Mutating a nanobody against a STAS/SEC14 domain-containing protein

The target is a STAS/SEC14 domain-containing protein from Anaerolineae.

Target sequence: MDYQVGISSGCTYEMRDDGIAHFVFLNLKRDAVDVFVDTLKVIVQERVAAQQHSRTLVDASLLTMPTPYAVKRFQELVIDKPDKLRSSVAIITPSKMINTFTRTIFTRMPPDKKSHILLFNTEEEALLWLDARLEEVGP

Starting nanobody, numbered sequentially like the target: EVQLQASGGGLVQAGGSLRLSCAASRSLDDDDLLGWYRQAPGKQRELVASILGGTITYYPDSVKGRFAISRDNAENTVYLQMNSLKPEDTAVYYCNTMNLDDEEFWGQGTQVTVSS

The two are predicted to dock like this:
Amino acid sequence: MDYQVGISSGCTYEMRDDGIAHFVFLNLKRDAVDVFVDTLKVIVQERVAAQQHSRTLVDASLLTMPTPYAVKRFQELVIDKPDKLRSSVAIITPSKMINTFTRTIFTRMPPDKKSHILLFNTEEEALLWLDARLEEVGP
Amino acid sequence: EVQLQASGGGLVQAGGSLRLSCAASRSLDDDDLLGWYRQAPGKQRELVASILGGTITYYPDSVKGRFAISRDNAENTVYLQMNSLKPEDTAVYYCNTMNLDDEEFWGQGTQVTVSS
Repeated sequence: MDYQVGISSGCTYEMRDDGIAHFVFLNLKRDAVDVFVDTLKVIVQERVAAQQHSRTLVDASLLTMPTPYAVKRFQELVIDKPDKLRSSVAIITPSKMINTFTRTIFTRMPPDKKSHILLFNTEEEALLWLDARLEEVGP
Repeated sequence: EVQLQASGGGLVQAGGSLRLSCAASRSLDDDDLLGWYRQAPGKQRELVASILGGTITYYPDSVKGRFAISRDNAENTVYLQMNSLKPEDTAVYYCNTMNLDDEEFWGQGTQVTVSS
């Protein structure tokens, strides 16, 4: 099933062979943000219905500036997280500005062993963590 | 659609302080991203302070601890307090806003000159 909702040159999506949903941001225009938010919502709903662990890799390494719309939509994702969701989201963001805004958005979410979001400087570190989360939380 | 007017620049000795103001022609949304940038001759414009939602601030290392951004919603004004000024802070300073519709607005610049 193709989960992608919408198309934007600013955000690409693929489901990896290992089951990680992989998003790459090229910009934070509204249509790019909407592709990410709307696609992830569909994936998360399917994972909850199937009682499966949702693992997501978000490459934000090309982003330098947040936008008000992106912050608002990402805050909504955090607030509206389904209670039964088991999820691991790794975000690659070496930009200090993007990192600061991203941390502020989700540091209010208490960590638990079922759902967690972490920031990384590199894809390699992010993928290692997502592998560890698969072992910790299960499929 | 939003006009911004920056002011408060001038000549100041190193170690001194200045407060820049940026008046907006209409109310700014609480969710707007507000920023101060600077551009020295021959260099690219760079961000020196930003604030989102009145609470989330960011400063690059070159000014962190010396510059502070704030906003006054009743006056539709954004401020940049600049302390411990250095000659390398000499630049034209610009304010900008970005709203939820990705619309970005820039003010005219104000010159800050820091003498040694």

All structures and binding effects here are predicted from modelled interfaces, not measured.

Is L33W, in the nanobody's CDR1, tolerated without loss of affinity? Result: yes, and predicted affinity even improves. Leu33 rests against the target's Pro68 and Phe101. Tryptophan keeps Pro68 and trades Phe101 for Met65, Pro66 and Met97, so its broad ring probably covers more of this nonpolar patch. The variant becomes the parent sequence, on which the next mutations are made.

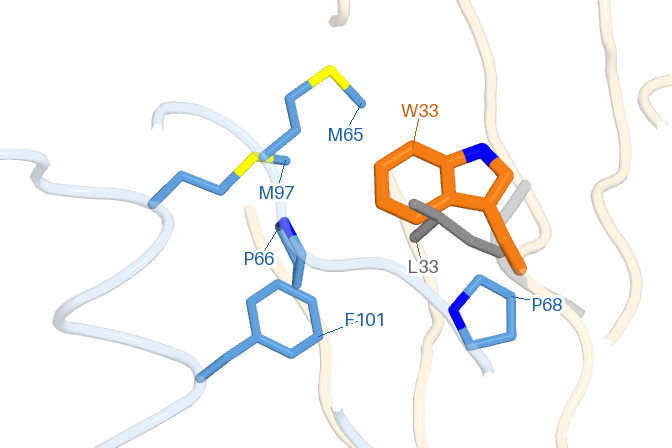
L33W near target Met65, Pro68, Met97 and Phe101, with the old side chain gray, the new one orange and target residues blue. Each close-up shows one of several predicted models, with close polar atoms joined by dashes; the description keeps to bonds found in a majority of the models.

Would the CDR3 variant L100E bind more weakly or more strongly than the parent sequence? Result: more weakly, the prediction says. Leu100 lies against the target's Pro68, Tyr69 and Lys72. Glutamate keeps the backbone hydrogen bond to target Arg30 and forms a salt bridge with Lys72, but that packing goes, as does the bridge from binder Asp31 to Lys72. Swapping one ion pair for another apparently cannot repay the lost nonpolar contact. Leu100 stays.

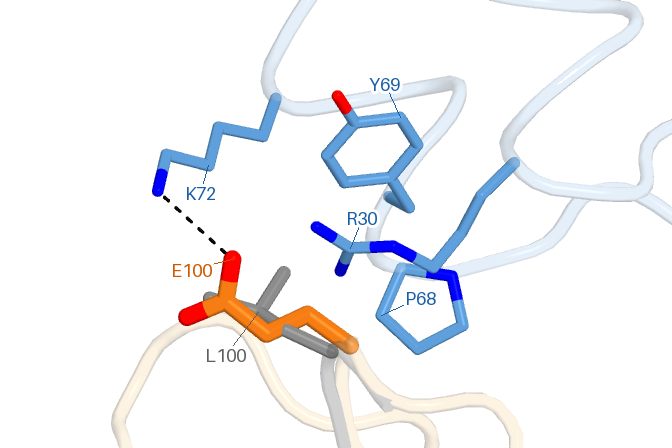
L100E with target Arg30, Pro68, Tyr69 and Lys72.

Is the nanobody a worse binder after G53S and Y58N in CDR2 and L100A in CDR3? Result: yes, it is predicted to be far worse. In the parent, Gly53 only grazes the target, while Tyr58 covers target Met97, Thr100 and Phe101. Shrinking both Tyr58 and Leu100 plausibly removes too much packing, but the variant has no reliable modelled position to check. It is dropped.

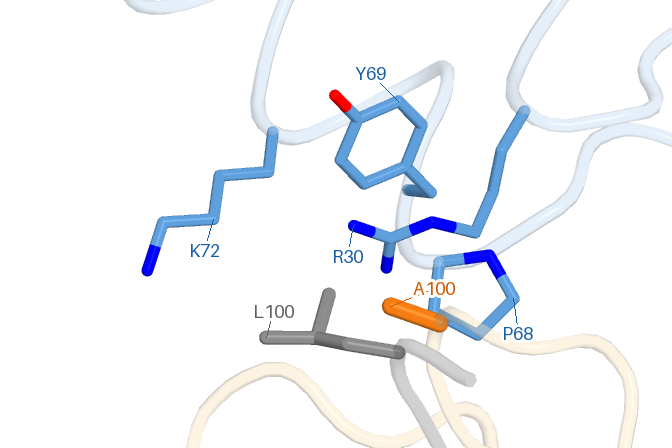
L100A laid onto the parent's pose, with target Arg30, Pro68, Tyr69 and Lys72.

Does binding drop with L52I in CDR2 and L100M in CDR3? Result: no, predicted binding holds steady. Isoleucine keeps leucine's contacts with the target's Pro66, Thr67, Pro68, Val71 and Phe101, and methionine likewise preserves those of Leu100. Both sites seem to accept a similar hydrophobic side chain. The parent is unchanged.

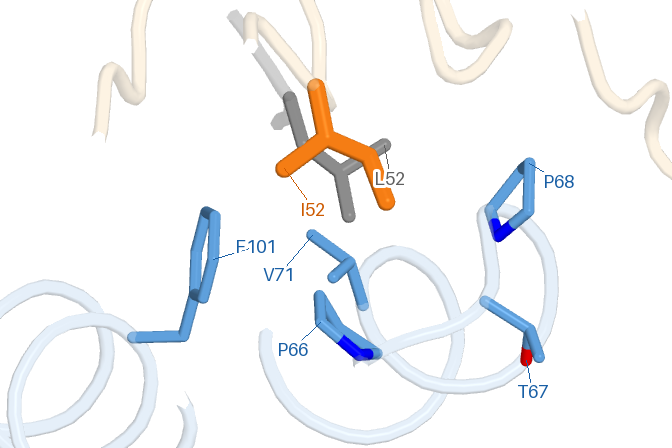
L52I with target Pro66, Thr67, Pro68, Val71 and Phe101.

Is the version with D31P in CDR1, plus S50T and I56L in CDR2, a better binder than the parent? Result: no, it is modelled as a far poorer one. Proline gives up the Asp31 salt bridge to target Lys72 and only brushes Pro68. Thr50 meets target Phe101 more fully than serine does, and Leu56 touches Phe101 and Thr104 just as isoleucine does. The missing bridge or a stiffened loop could contribute, but the effects cannot be separated. None is kept.

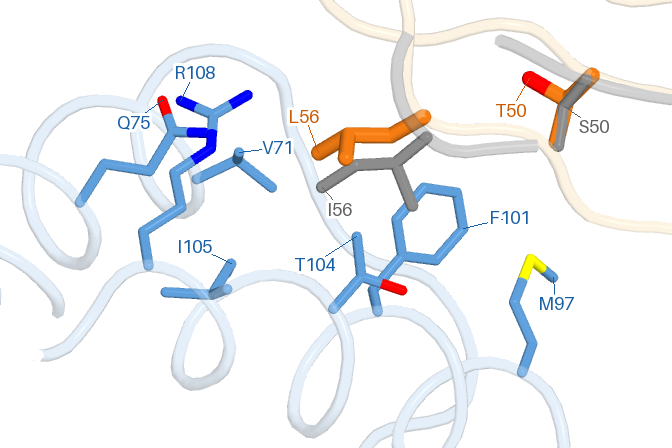
I56L and S50T near target Met97, Phe101 and Thr104.

Is I56S, in CDR2, tolerated? Result: yes, with predicted affinity about unchanged. Serine loses isoleucine's contact with target Phe101, but stays against Thr104 and hydrogen bonds to it. The polar contact may offset the lost packing. The parent keeps Ile56.

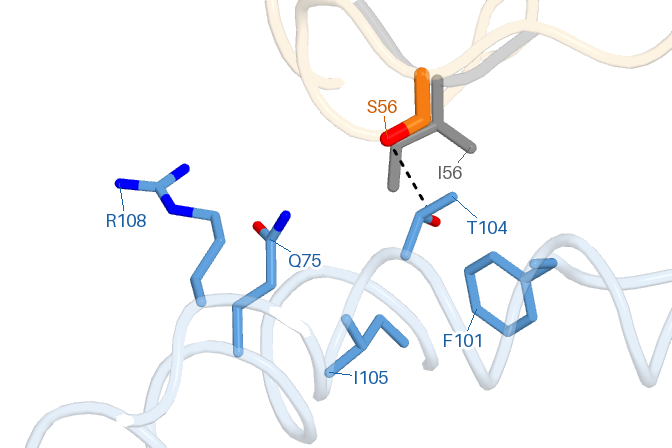
I56S near target Phe101 and Thr104.

Would D29S in CDR1, G53L in CDR2 and M98Y in CDR3 together weaken or strengthen binding? Result: probably neither, as the predictions are roughly equal. Binder position 29 has no lasting target contact either way. Leu53 settles against target Val71, and Tyr98 adds Thr67 to methionine's contact with Pro68. Elsewhere, binder Asp102 gains target Lys29 while Leu100 loses Lys72, so the changes may cancel. The parent stands.

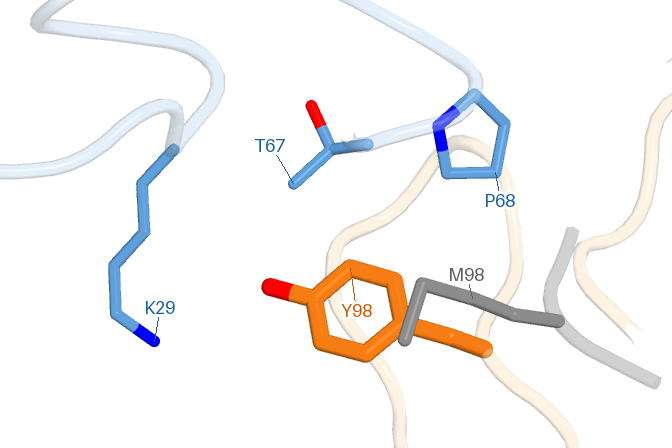
M98Y with target Lys29, Thr67 and Pro68.

Is the nanobody worse after D31I in CDR1, with I56M and Y58N in CDR2? Result: yes, far worse by prediction. No dependable binding arrangement emerges. The mutations remove the acid that pairs with target Lys72, alter the side chain beside Thr104 and take away the ring over Met97 and Phe101. Y58N has now appeared twice with this outcome, which casts suspicion on it without isolating it. The variant is set aside.

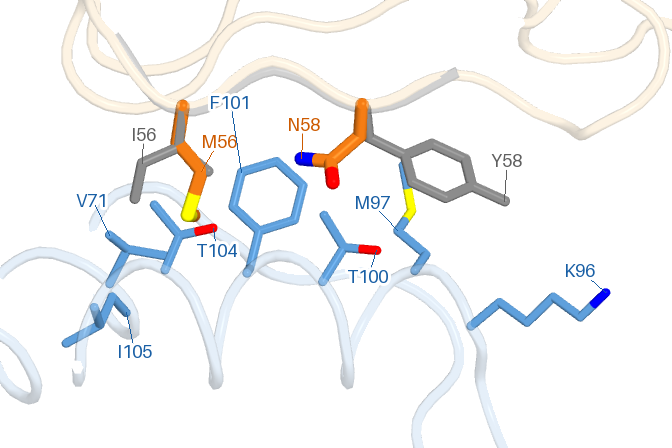
I56M and Y58N laid onto the parent's pose, near target Met97, Thr100, Phe101 and Thr104.

Does binding fall with I56V in CDR2, plus L100V and D102W in CDR3? Result: yes, predicted binding falls sharply. The valines shorten side chains that reach target Phe101 and Tyr69, respectively, and a bulky tryptophan replaces an aspartate that skims target Lys29, Arg30 and Thr67. Lost reach or crowding is possible, but the placement is too uncertain to tell. Nothing carries forward.

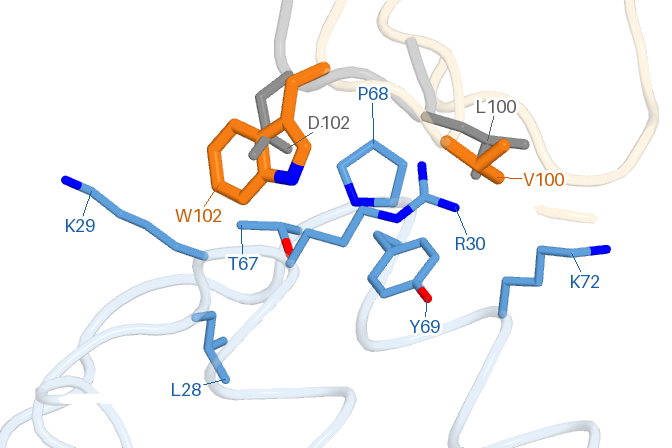
D102W and L100V near target Lys29, Arg30, Pro68, Tyr69 and Lys72.

Do W33L in CDR1, T55D in CDR2 and M98Y in CDR3 make a better binder than the parent? Result: yes, they are predicted to. Thr55 hardly reaches target Arg108, whereas aspartate forms a salt bridge with it, and binder Ile56 now touches Arg108 too. Tyr98 again adds target Thr67, and Asp102 gains Lys29. The restored Leu33 returns to Pro68 and Phe101, and the Asp31 bridge to Lys72 disappears.

The Arg108 bridge is an attractive explanation, since tryptophan beats leucine when tried alone and M98Y appears earlier in a neutral variant, but T55D is never tested by itself. All three mutations enter the parent sequence.

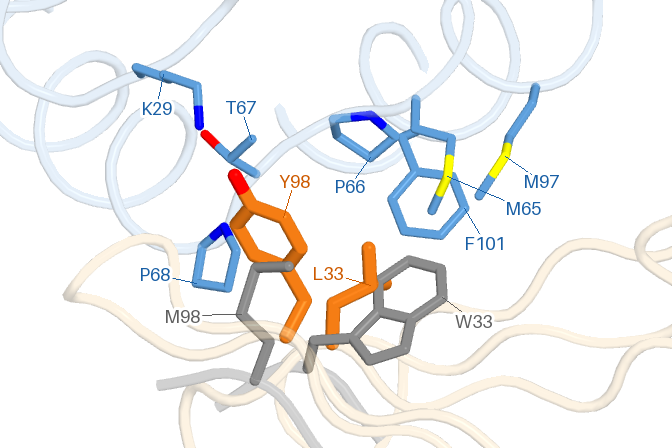
W33L and M98Y near target Thr67, Pro68, Met97 and Phe101.

Are D30I in CDR1 and L52M in CDR2 tolerated? Result: yes, and computed affinity rises. Binder position 30 makes no consistent target contact before or after, and Met52 touches the target's Pro68, Val71 and Phe101, as leucine does. Flexible methionine might fit more snugly, but the contacts do not explain the gain. Both mutations join the parent.

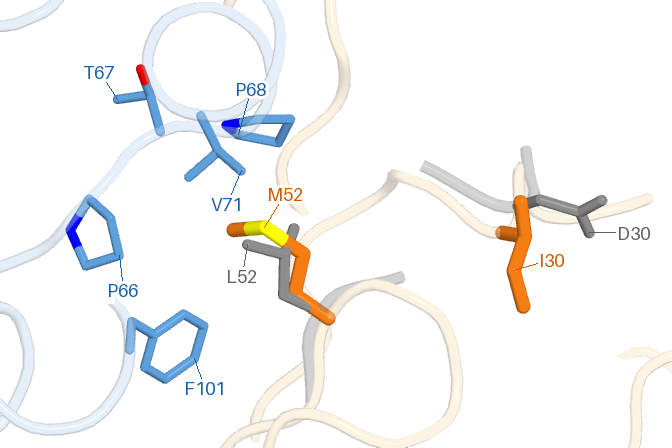
L52M and D30I, with target Pro68, Val71 and Phe101 among the residues drawn.

Would S50T and M52D, both in CDR2, give weaker or stronger binding? Result: much weaker, according to the prediction. Thr50 again presses against target Phe101, while Asp52 keeps Phe101 but loses Pro68 and Val71. Binder Asp55 loses its bridge to Arg108, Leu33 trades Met97 for Pro66, and Tyr58 leaves Phe101, although Asp31 regains Lys72. A charge on this nonpolar patch is a likely cost, but S50T also features in an earlier steep decline. Neither is kept.

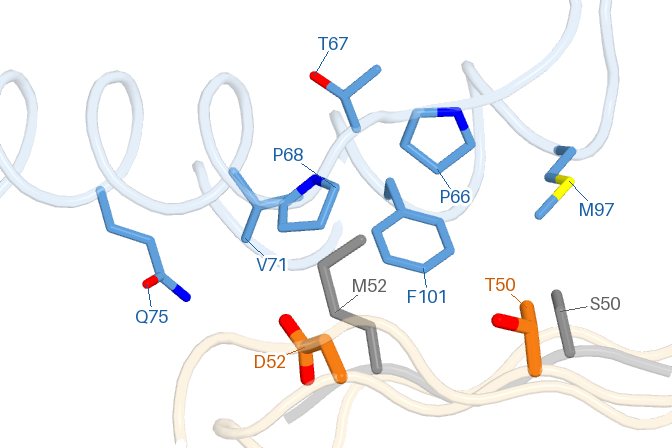
M52D and S50T near target Pro68, Val71, Met97 and Phe101.

Is the nanobody a worse binder after D32I in CDR1 and Y98D in CDR3? Result: yes, it is expected to bind far worse. Position 32 only brushes target Pro68 with either residue. Asp98 still meets Pro68 but loses Thr67, while binder Ile56 and Tyr58 slip off Ile105 and Phe101, respectively. An acid probably suits the proline ring poorly, though D32I may share the blame. The parent is retained.

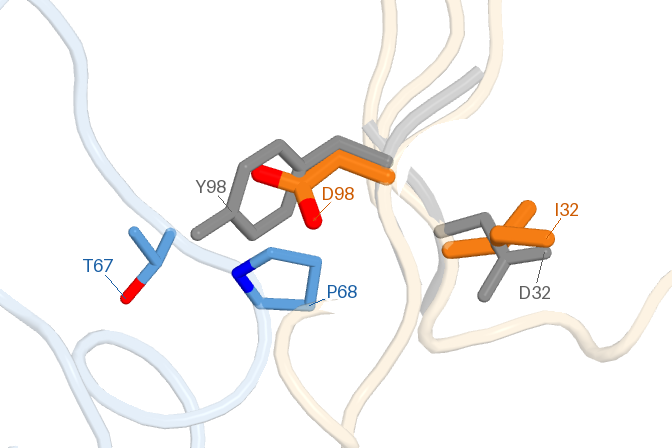
Y98D and D32I with target Thr67 and Pro68.

Does binding drop with S50M in CDR2 and L100P in CDR3? Result: yes, steeply in the model. Met50 reaches the target's Met65, Met97 and Phe101, far more than serine manages, but binder Leu33 loses Met97. Pro100 keeps Pro68, Tyr69 and the backbone bond to Arg30 while losing Lys72. Binder Ile56 and Asp102 also lose Ile105 and Lys29, respectively. Crowding at 50 or a constrained CDR3 could be responsible. The variant is discarded.

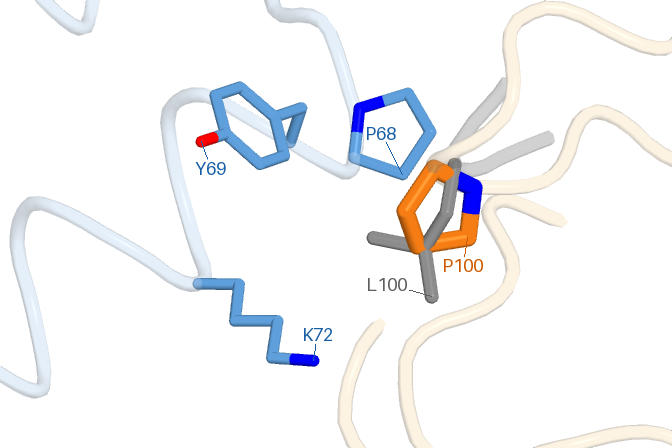
L100P with target Pro68, Tyr69 and Lys72.

Is the CDR3 variant N99F a better binder than the parent? Result: no, it is predicted to be poorer. Phenylalanine, like asparagine, only grazes target Pro68, and the salt bridge between binder Asp101 and target Arg30 disappears. Asn99 may help shape the loop that presents its neighbors to the target. It stays.

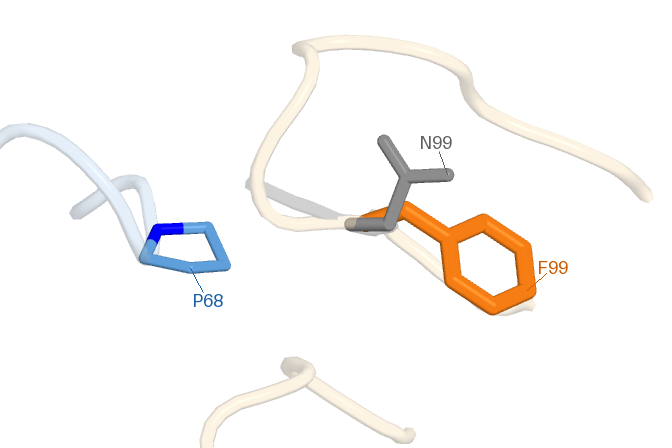
N99F beside target Pro68.

Are N99V and D102E, both in CDR3, tolerated? Result: no, much of the predicted affinity is lost. Val99 remains marginal to target Pro68. Glu102 keeps aspartate's contact with Lys29 and its hydrogen bond to the Arg30 backbone, and also leans on Arg30. However, binder Leu100 loses Lys72 and Ile56 loses Ile105. This fits a shaping role for Asn99, though the longer glutamate could also shift the loop. Both are dropped.

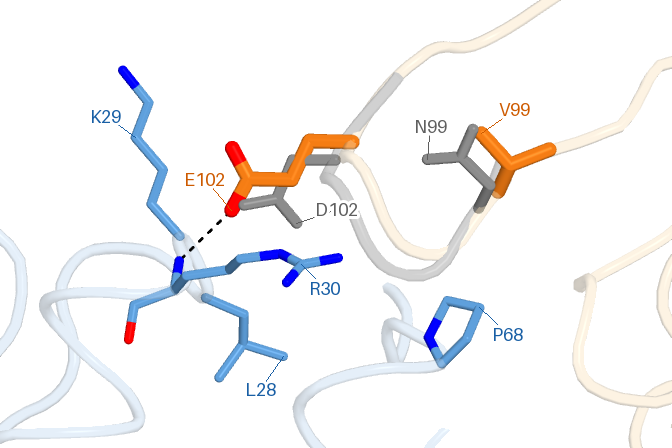
D102E and N99V near target Lys29, Arg30 and Pro68.

The best design overall is the parent sequence carrying D30I, L52M, T55D and M98Y, with position 33 back at leucine. It is predicted to bind far better than the start, through a confidently modelled interface.

Final sequence: EVQLQASGGGLVQAGGSLRLSCAASRSLDIDDLLGWYRQAPGKQRELVASIMGGDITYYPDSVKGRFAISRDNAENTVYLQMNSLKPEDTAVYYCNTYNLDDEEFWGQGTQVTVSS

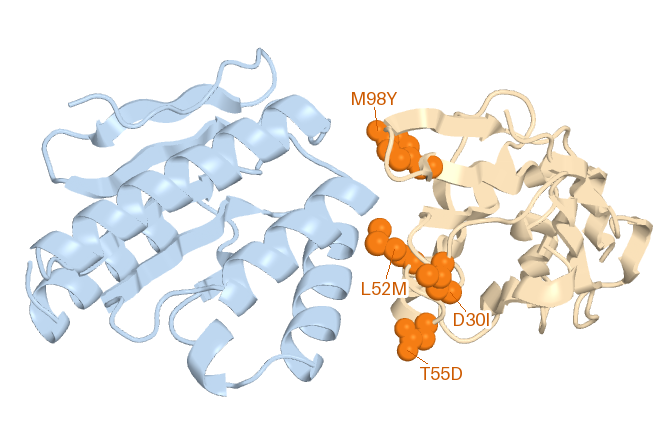
The final complex, with the target pale blue, the binder pale orange and side chains that differ from the start as orange spheres.

The predictions favor hydrophobic cover for the target's Pro68, Val71, Met97 and Phe101. That means leucine or tryptophan at binder position 33, methionine or a similar aliphatic residue at 52, tyrosine at 58, and tyrosine or methionine at 98, with framework Leu47 also against Met97. Position 100 suits leucine or methionine, long enough to lie along target Tyr69 and Lys72. Position 56 accepts isoleucine or serine beside Thr104.

Around this patch, the best model pairs acids with the target's basic residues: Asp55 with Arg108, framework Asp61 with Lys96, and Asp101 with Arg30, whose backbone also bonds to Asp102.

The predictions argue against glutamate at 100 and phenylalanine at 99, each unfavorable alone. With less certainty, because the mutations come in combinations, they also discourage acids at 52 or 98, larger residues at 50, short or rigid ones at 100, and giving up Tyr58.